The target is a DsrE family protein from Pseudonocardia.

Target sequence: MSSDRPVRVVVQHDTIDRDAVRAVTNLLRALPGARVRLVLHGPAVLTSRADLTELDDLPPEAEVVACRTALRDRGIDPADLRPDVGTVPSGVAEVVQLQHDGWSYLRV

Starting minibinder: NKKLTKEFREEVFQTIQDIVNYYKEKPDLNDEKYIKVKKEAIKVAKKLVKIKDYEEFKKVFEEFLEIVKSL

Predicted starting complex, target first:
Amino acid sequence: MSSDRPVRVVVQHDTIDRDAVRAVTNLLRALPGARVRLVLHGPAVLTSRADLTELDDLPPEAEVVACRTALRDRGIDPADLRPDVGTVPSGVAEVVQLQHDGWSYLRV
Amino acid sequence: NKKLTKEFREEVFQTIQDIVNYYKEKPDLNDEKYIKVKKEAIKVAKKLVKIKDYEEFKKVFEEFLEIVKSL
């Protein structure tokens, strides 16, 4: 399928809403086979909780990570996260590193 | 009755995440199995966060493991 040098997009999101899911959905519809990583930081890490629904419609091929500093600051227990949400030490560092690695950047 | 400890809860959630990651990282695995495992893992996690009883928690987790074994 899109195996040979796909478009790679890092999506940065810091609000509690469904806007990131909508944007990722539209992005993957427009660029089938793109590799998308959604980075949640600030208040948006709340949406990584399993008992919330903001991420339920995220396309399954998209990757999602939450900033560990933001999770800790908000007292969010790792045992309460959606199992499809990874973590990174710093959300902003992840976004910078991916851009350094050649990923396109989108803020939503 | 055995107590549902924070440590055991964390171990179970880490196991579920590890299973999801295993299917995500297989180079030749089509998305169908990964999609199913991811959906089932999210469903079981939504149940598990509400369960306070050790035996009920363990039973629901084991049901998820049976689904994964059937793939």

All structures and binding effects here are model predictions, and experiments might show otherwise.

## Variant 1: positions 13 and 46

The binder takes two replacements, phenylalanine 13 to leucine and lysine 46 to methionine. Phe13, in its first helix, rests on target Ala79. Lys46, in its second, forms a salt bridge with target Asp56 and hydrogen-bonds to the backbone of Ala50 and Leu52, close to the like-charged Arg82.

The change seems to hurt predicted binding badly, and the starting design remains the incumbent. No reliable pose emerges. Methionine cannot reproduce lysine's polar bonds, though either replacement could be responsible.

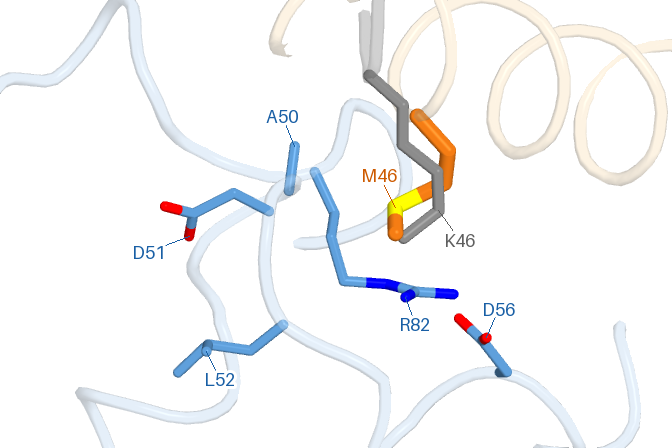
Lysine 46 to methionine (old side chain gray, new orange) beside target Ala50, Leu52, Asp56 and Arg82 (blue). In every panel, a dashed line is a polar contact in that particular model; the text counts only contacts that most of the models share.

## Variant 2: position 46

Lysine 46 to glutamate reverses the binder's charge facing target Asp56.

The modelled complex is likely far looser than the incumbent's, with no dependable placement. Glutamate probably repels Asp56 and cannot donate hydrogen bonds to backbone carbonyls, losses that nearby Arg82 apparently does not offset.

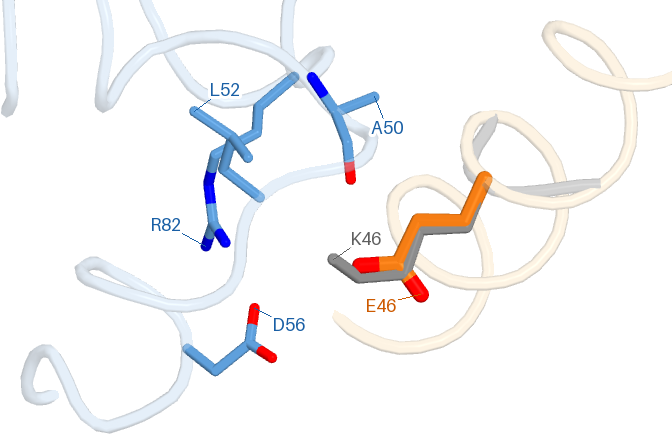
Lysine 46 to glutamate, superimposed near target Ala50, Leu52, Asp56 and Arg82.

## Variant 3: position 17

Glutamine 17 to glutamate alters a first-helix residue that hydrogen-bonds to the backbone of target Val85.

At a glance, predicted binding suffers. Glu17 only grazes target Pro83, Val85 and Gly86. The shapes are similar, so the missing amide donor or the added charge is the likely cause.

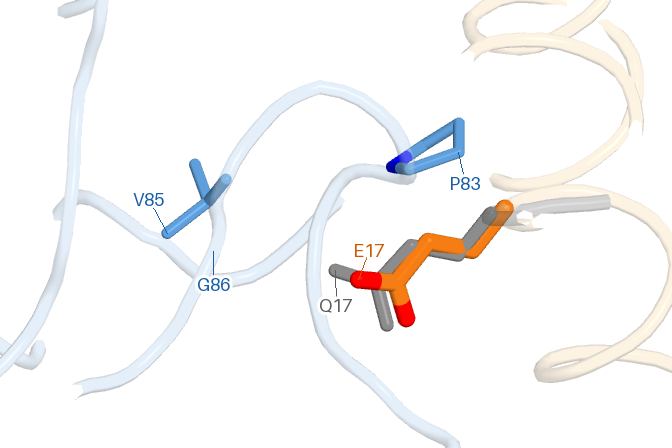
Glutamine 17 to glutamate beside target Pro83, Val85 and Gly86.

## Variant 4: position 46

Lysine 46 to arginine changes the binder group that pairs with target Asp56 and the neighboring backbone.

The replacement seems to help predicted binding, and this variant becomes the incumbent. Arg46 keeps lysine's bonds and also packs against target Ala50, although binder Ile42 loses contact with target Asp84. The broad guanidinium group probably fills the site better while preserving charge and hydrogen-bond donation.

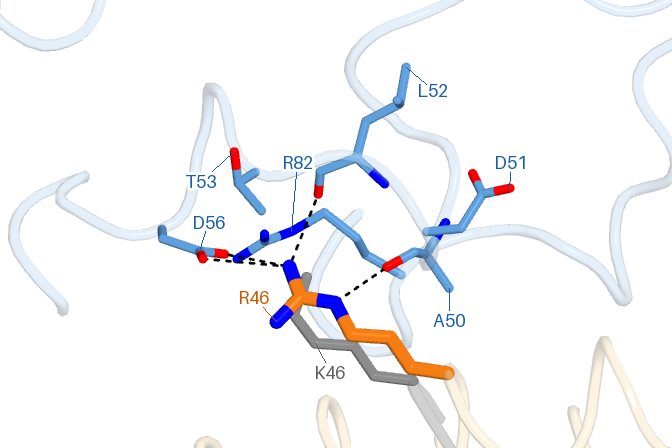
Lysine 46 to arginine among target Ala50, Leu52, Asp56 and Arg82.

## Variant 5: position 46

Arginine 46 to leucine puts a branched hydrocarbon where the binder engages target Ala50, Leu52 and Asp56.

The complex is expected to be much looser than the incumbent's, and the binder finds no convincing pose. Leucine presumably leaves the carboxylate and backbone carbonyls without a partner.

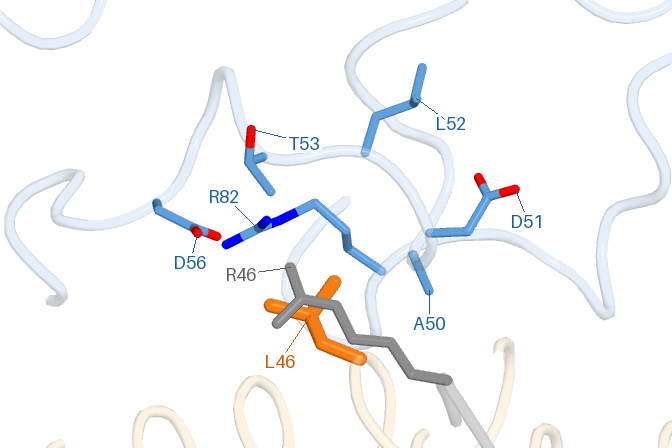
Arginine 46 to leucine near target Ala50, Leu52 and Asp56.

## Variant 6: positions 29 and 46

Leucine 29 to isoleucine accompanies arginine 46 to histidine. Leu29, in a binder loop, lies against target Glu61, while Arg46 holds the Asp56 site.

The prediction for this pair is weaker binding, so the incumbent stays. Ile29 scarcely reaches the target. His46 hydrogen-bonds to target Ala50 and Asp56, but the salt bridge and Leu52 bond disappear. Other contacts rearrange, and binder Lys38 loses its salt bridge to target Asp84. Shorter and mostly neutral, histidine may be only a partial substitute, though the replacements cannot be judged separately.

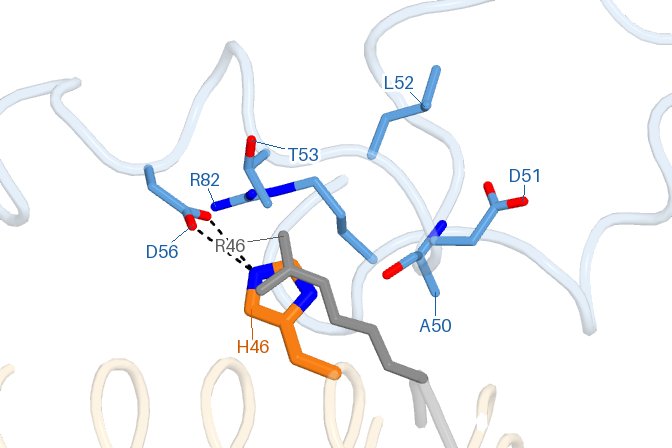
Arginine 46 to histidine near target Ala50, Leu52 and Asp56.

## Variant 7: position 42

Isoleucine 42 to leucine moves the branch point of a second-helix side chain that sits on target Pro83.

The change seems to hurt modelled binding. Leu42 leaves Pro83 for target Ala50 and Arg82, suggesting that isoleucine's shape suits the proline ring better.

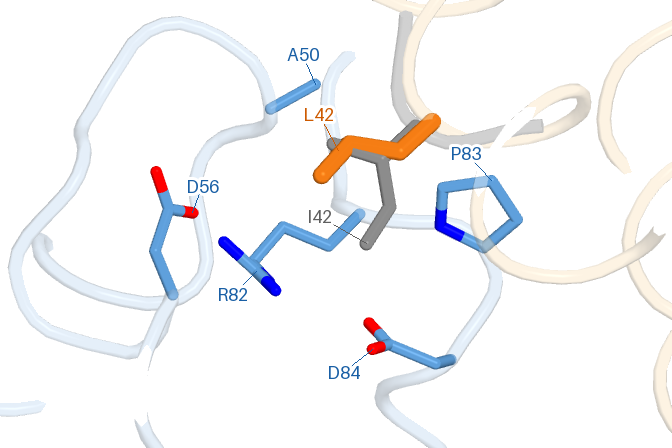
Isoleucine 42 to leucine among target Ala50, Arg82 and Pro83.

## Variant 8: position 10

Glutamate 10 to asparagine removes a negative charge on the binder's first helix, close to target Asp77.

The predicted complex is looser than the incumbent's. Asn10 only brushes target Asp77 and Ala79. Relieving repulsion ought to help, so the contacts do not explain this result. Asparagine's poorer helix propensity may contribute.

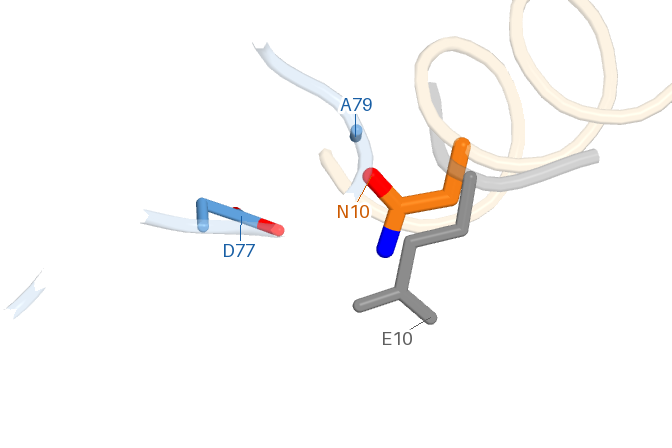
Glutamate 10 to asparagine beside target Asp77 and Ala79.

## Variant 9: position 34

Tyrosine 34 to leucine removes a second-helix aromatic ring that lies against target Pro60.

In brief, binding is predicted to weaken. Leu34 hardly meets target Pro60 or Glu61, and new packing by binder Val20 and Lys38 does not compensate. A flat ring probably covers proline better than leucine can.

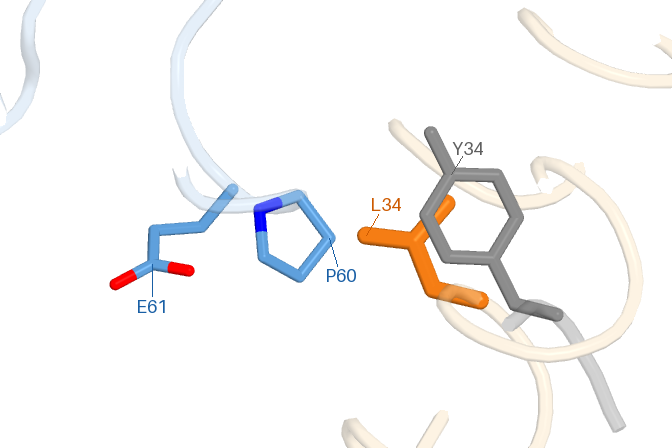
Tyrosine 34 to leucine beside target Pro60 and Glu61.

## Variant 10: positions 41 and 46

Alanine 41 to isoleucine comes with arginine 46 to glutamine. Binder Ala41 touches target Pro83, and Arg46 pairs with target Asp56.

The combination seems to hurt predicted binding severely, leaving no trustworthy pose. Isoleucine may crowd Pro83, and glutamine offers donors without a charge. Either could account for the loss.

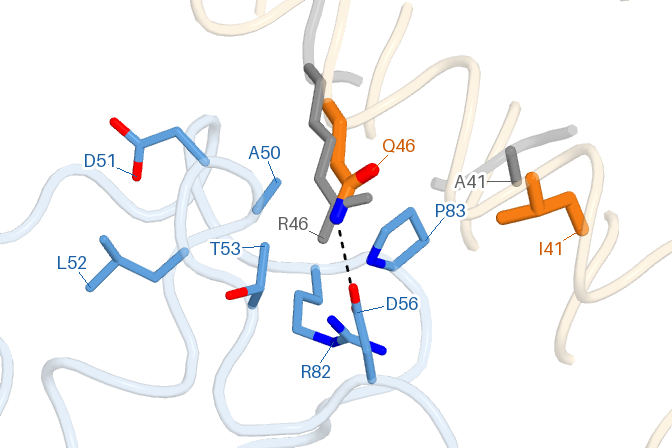
Alanine 41 to isoleucine and arginine 46 to glutamine near target Pro83, Ala50 and Asp56.

## Variant 11: position 46

Arginine 46 to methionine places a long, nonpolar binder side chain at the site formed by target Ala50, Leu52 and Asp56.

The complex is likely far looser than the incumbent's, as the prediction settles on no clear pose. Length and flexibility appear insufficient without charge and hydrogen-bond donors.

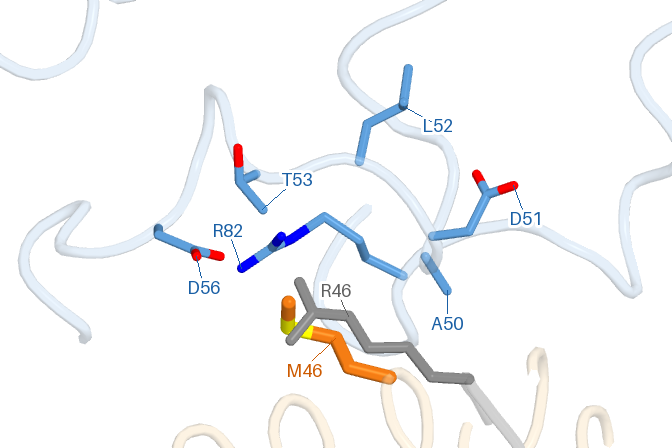
Arginine 46 to methionine near target Ala50, Leu52 and Asp56.

## Variant 12: positions 13 and 24

Phenylalanine 13 to methionine joins lysine 24 to arginine, both in the binder's first helix. Phe13 now covers target Pro78, Ala79 and Leu81, while Lys24 skims target Ala62 and Glu63.

The computed verdict is tighter binding, and both replacements enter the incumbent. Met13 packs on Ala79 alone, Arg24 remains peripheral, and binder Ile42 regains target Asp84. Flexible methionine may let the helices settle better, but the contacts give no clear explanation, and neither replacement can claim the credit.

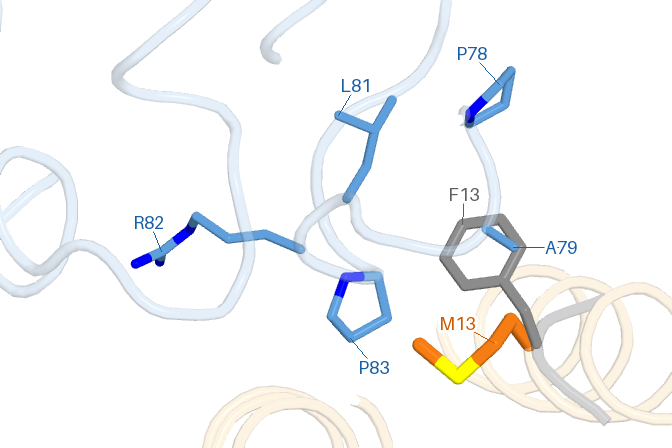
Phenylalanine 13 to methionine beside target Pro78, Ala79 and Leu81.

## Variant 13: positions 16 and 38

Isoleucine 16 to lysine is paired with lysine 38 to leucine. Binder Ile16 packs against target Pro83, and Lys38 lies along target Asp84 in a salt bridge.

The change seems to hurt predicted binding greatly. The binder docks differently, with Lys16 touching target Asp84 and hydrogen-bonding to the backbone of Pro60 and Ala62, while Leu38 makes no lasting contact. Losing nonpolar packing and a charge pair together probably undermines the original arrangement.

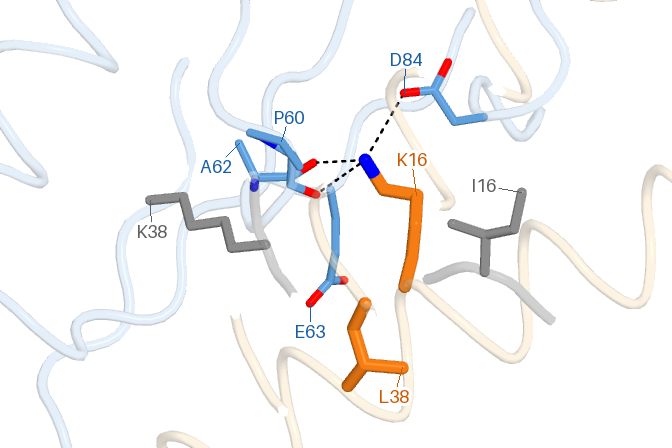
Isoleucine 16 to lysine and lysine 38 to leucine, superimposed near target Pro60, Ala62 and Asp84.

## Variant 14: position 42

Isoleucine 42 to leucine returns in the current incumbent, where Ile42 spans target Arg82, Pro83 and Asp84.

The modelled complex is looser than the incumbent's. Leu42 retains only Arg82, and binder Lys38 ends up near that positive charge. Leucine again misses Pro83, which supports a preference for isoleucine's shape.

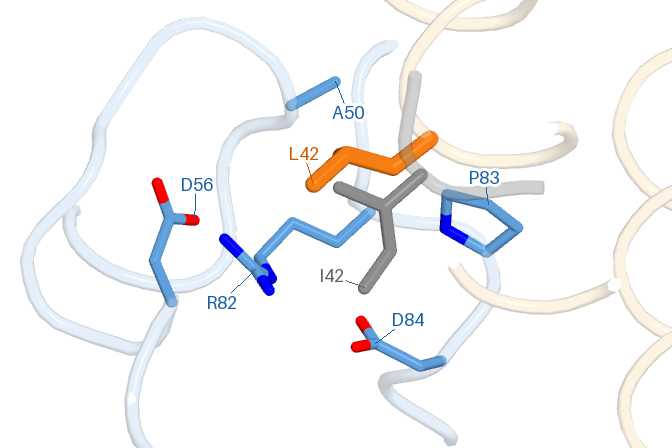
Isoleucine 42 to leucine beside target Arg82, Pro83 and Asp84.

## Variant 15: position 38

Lysine 38 to proline replaces the binder's second-helix partner for target Asp84.

The forecast is a large loss of binding, with no credible pose. Proline removes the salt bridge and, lacking a backbone NH, probably distorts the helix too.

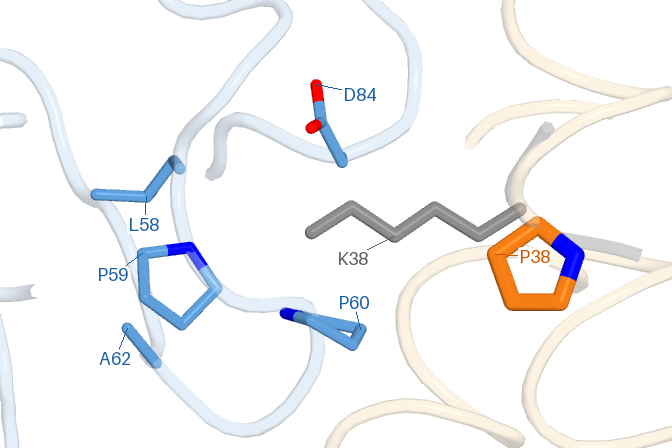
Lysine 38 to proline, superimposed near target Pro60 and Asp84.

## Variant 16: positions 9 and 34

Arginine 9 to methionine comes with tyrosine 34 to phenylalanine. Binder Arg9 forms a salt bridge with target Asp80. Tyr34 packs on target Pro60 and hydrogen-bonds to its backbone.

The pair seems to do almost nothing to predicted binding, and the incumbent stays. Met9 merely grazes target Ala79, while Phe34 keeps the Pro60 packing. The ring may matter more than the hydroxyl, and a new salt bridge from binder Lys6 to target Asp77 may offset the lost one.

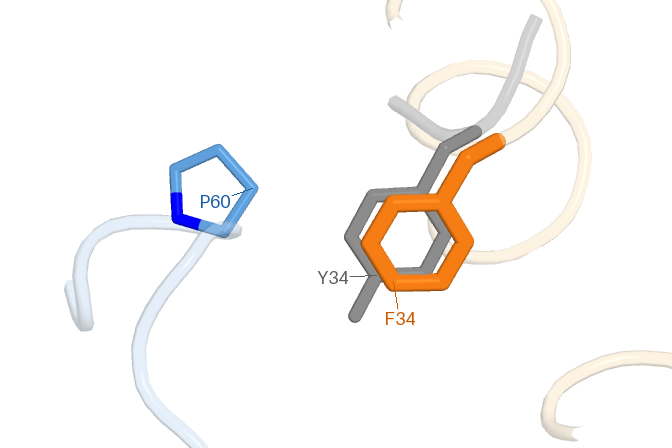
Tyrosine 34 to phenylalanine beside target Pro60.

## Variant 17: position 24

Arginine 24 to leucine alters a binder residue in marginal contact with target Ala62 and Glu63.

The complex is predicted to be looser than the incumbent's. Leu24 just reaches Glu63, and binder Val20 gains packing on target Asp84. These contacts explain little, though longer-range attraction between arginine and Glu63 may have been lost.

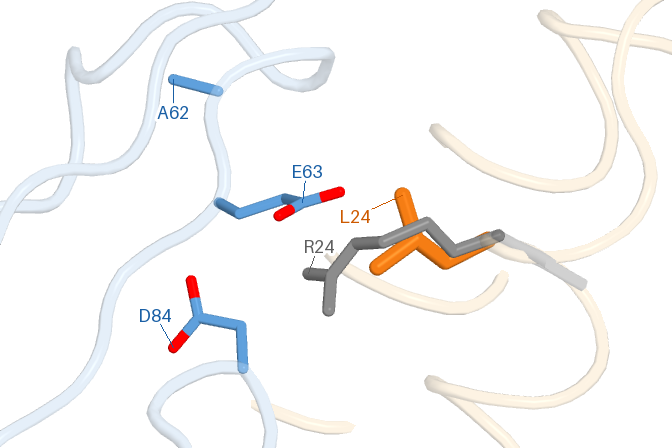
Arginine 24 to leucine near target Ala62 and Glu63.

## What the target favors

The best design is variant 12, carrying phenylalanine 13 to methionine, lysine 24 to arginine and lysine 46 to arginine. It has a confidently modelled interface and is predicted to bind far better than the starting design.

Final sequence: NKKLTKEFREEVMQTIQDIVNYYREKPDLNDEKYIKVKKEAIKVARKLVKIKDYEEFKKVFEEFLEIVKSL

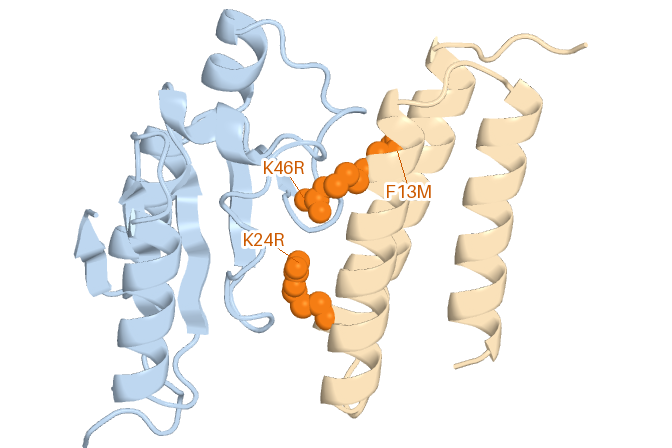
The final complex, with the target pale blue, the binder pale orange and the replaced side chains as orange spheres.

The predictions favor a long, positive hydrogen-bond donor at binder position 46, preferably arginine, facing target Asp56 and the Ala50 and Leu52 backbone. Around target Pro83 they favor close nonpolar packing from binder Ile16, Ala41, Ile42 and Ala45, with the clearest evidence for Ile42. They also favor an aromatic ring at 34 against target Pro60, glutamine at 17 for the Val85 backbone, and lysine at 38 for Asp84. Met13 and Arg24 are favored as a pair, while Arg9 appears more negotiable.

The predictions argue against acidic or nonpolar side chains at 46, proline at 38, glutamate at 17, and leucine at 24, 34 or 42. Even an apparent charge clash, such as binder Glu10 near target Asp77, is predicted to fare better than its replacement by asparagine.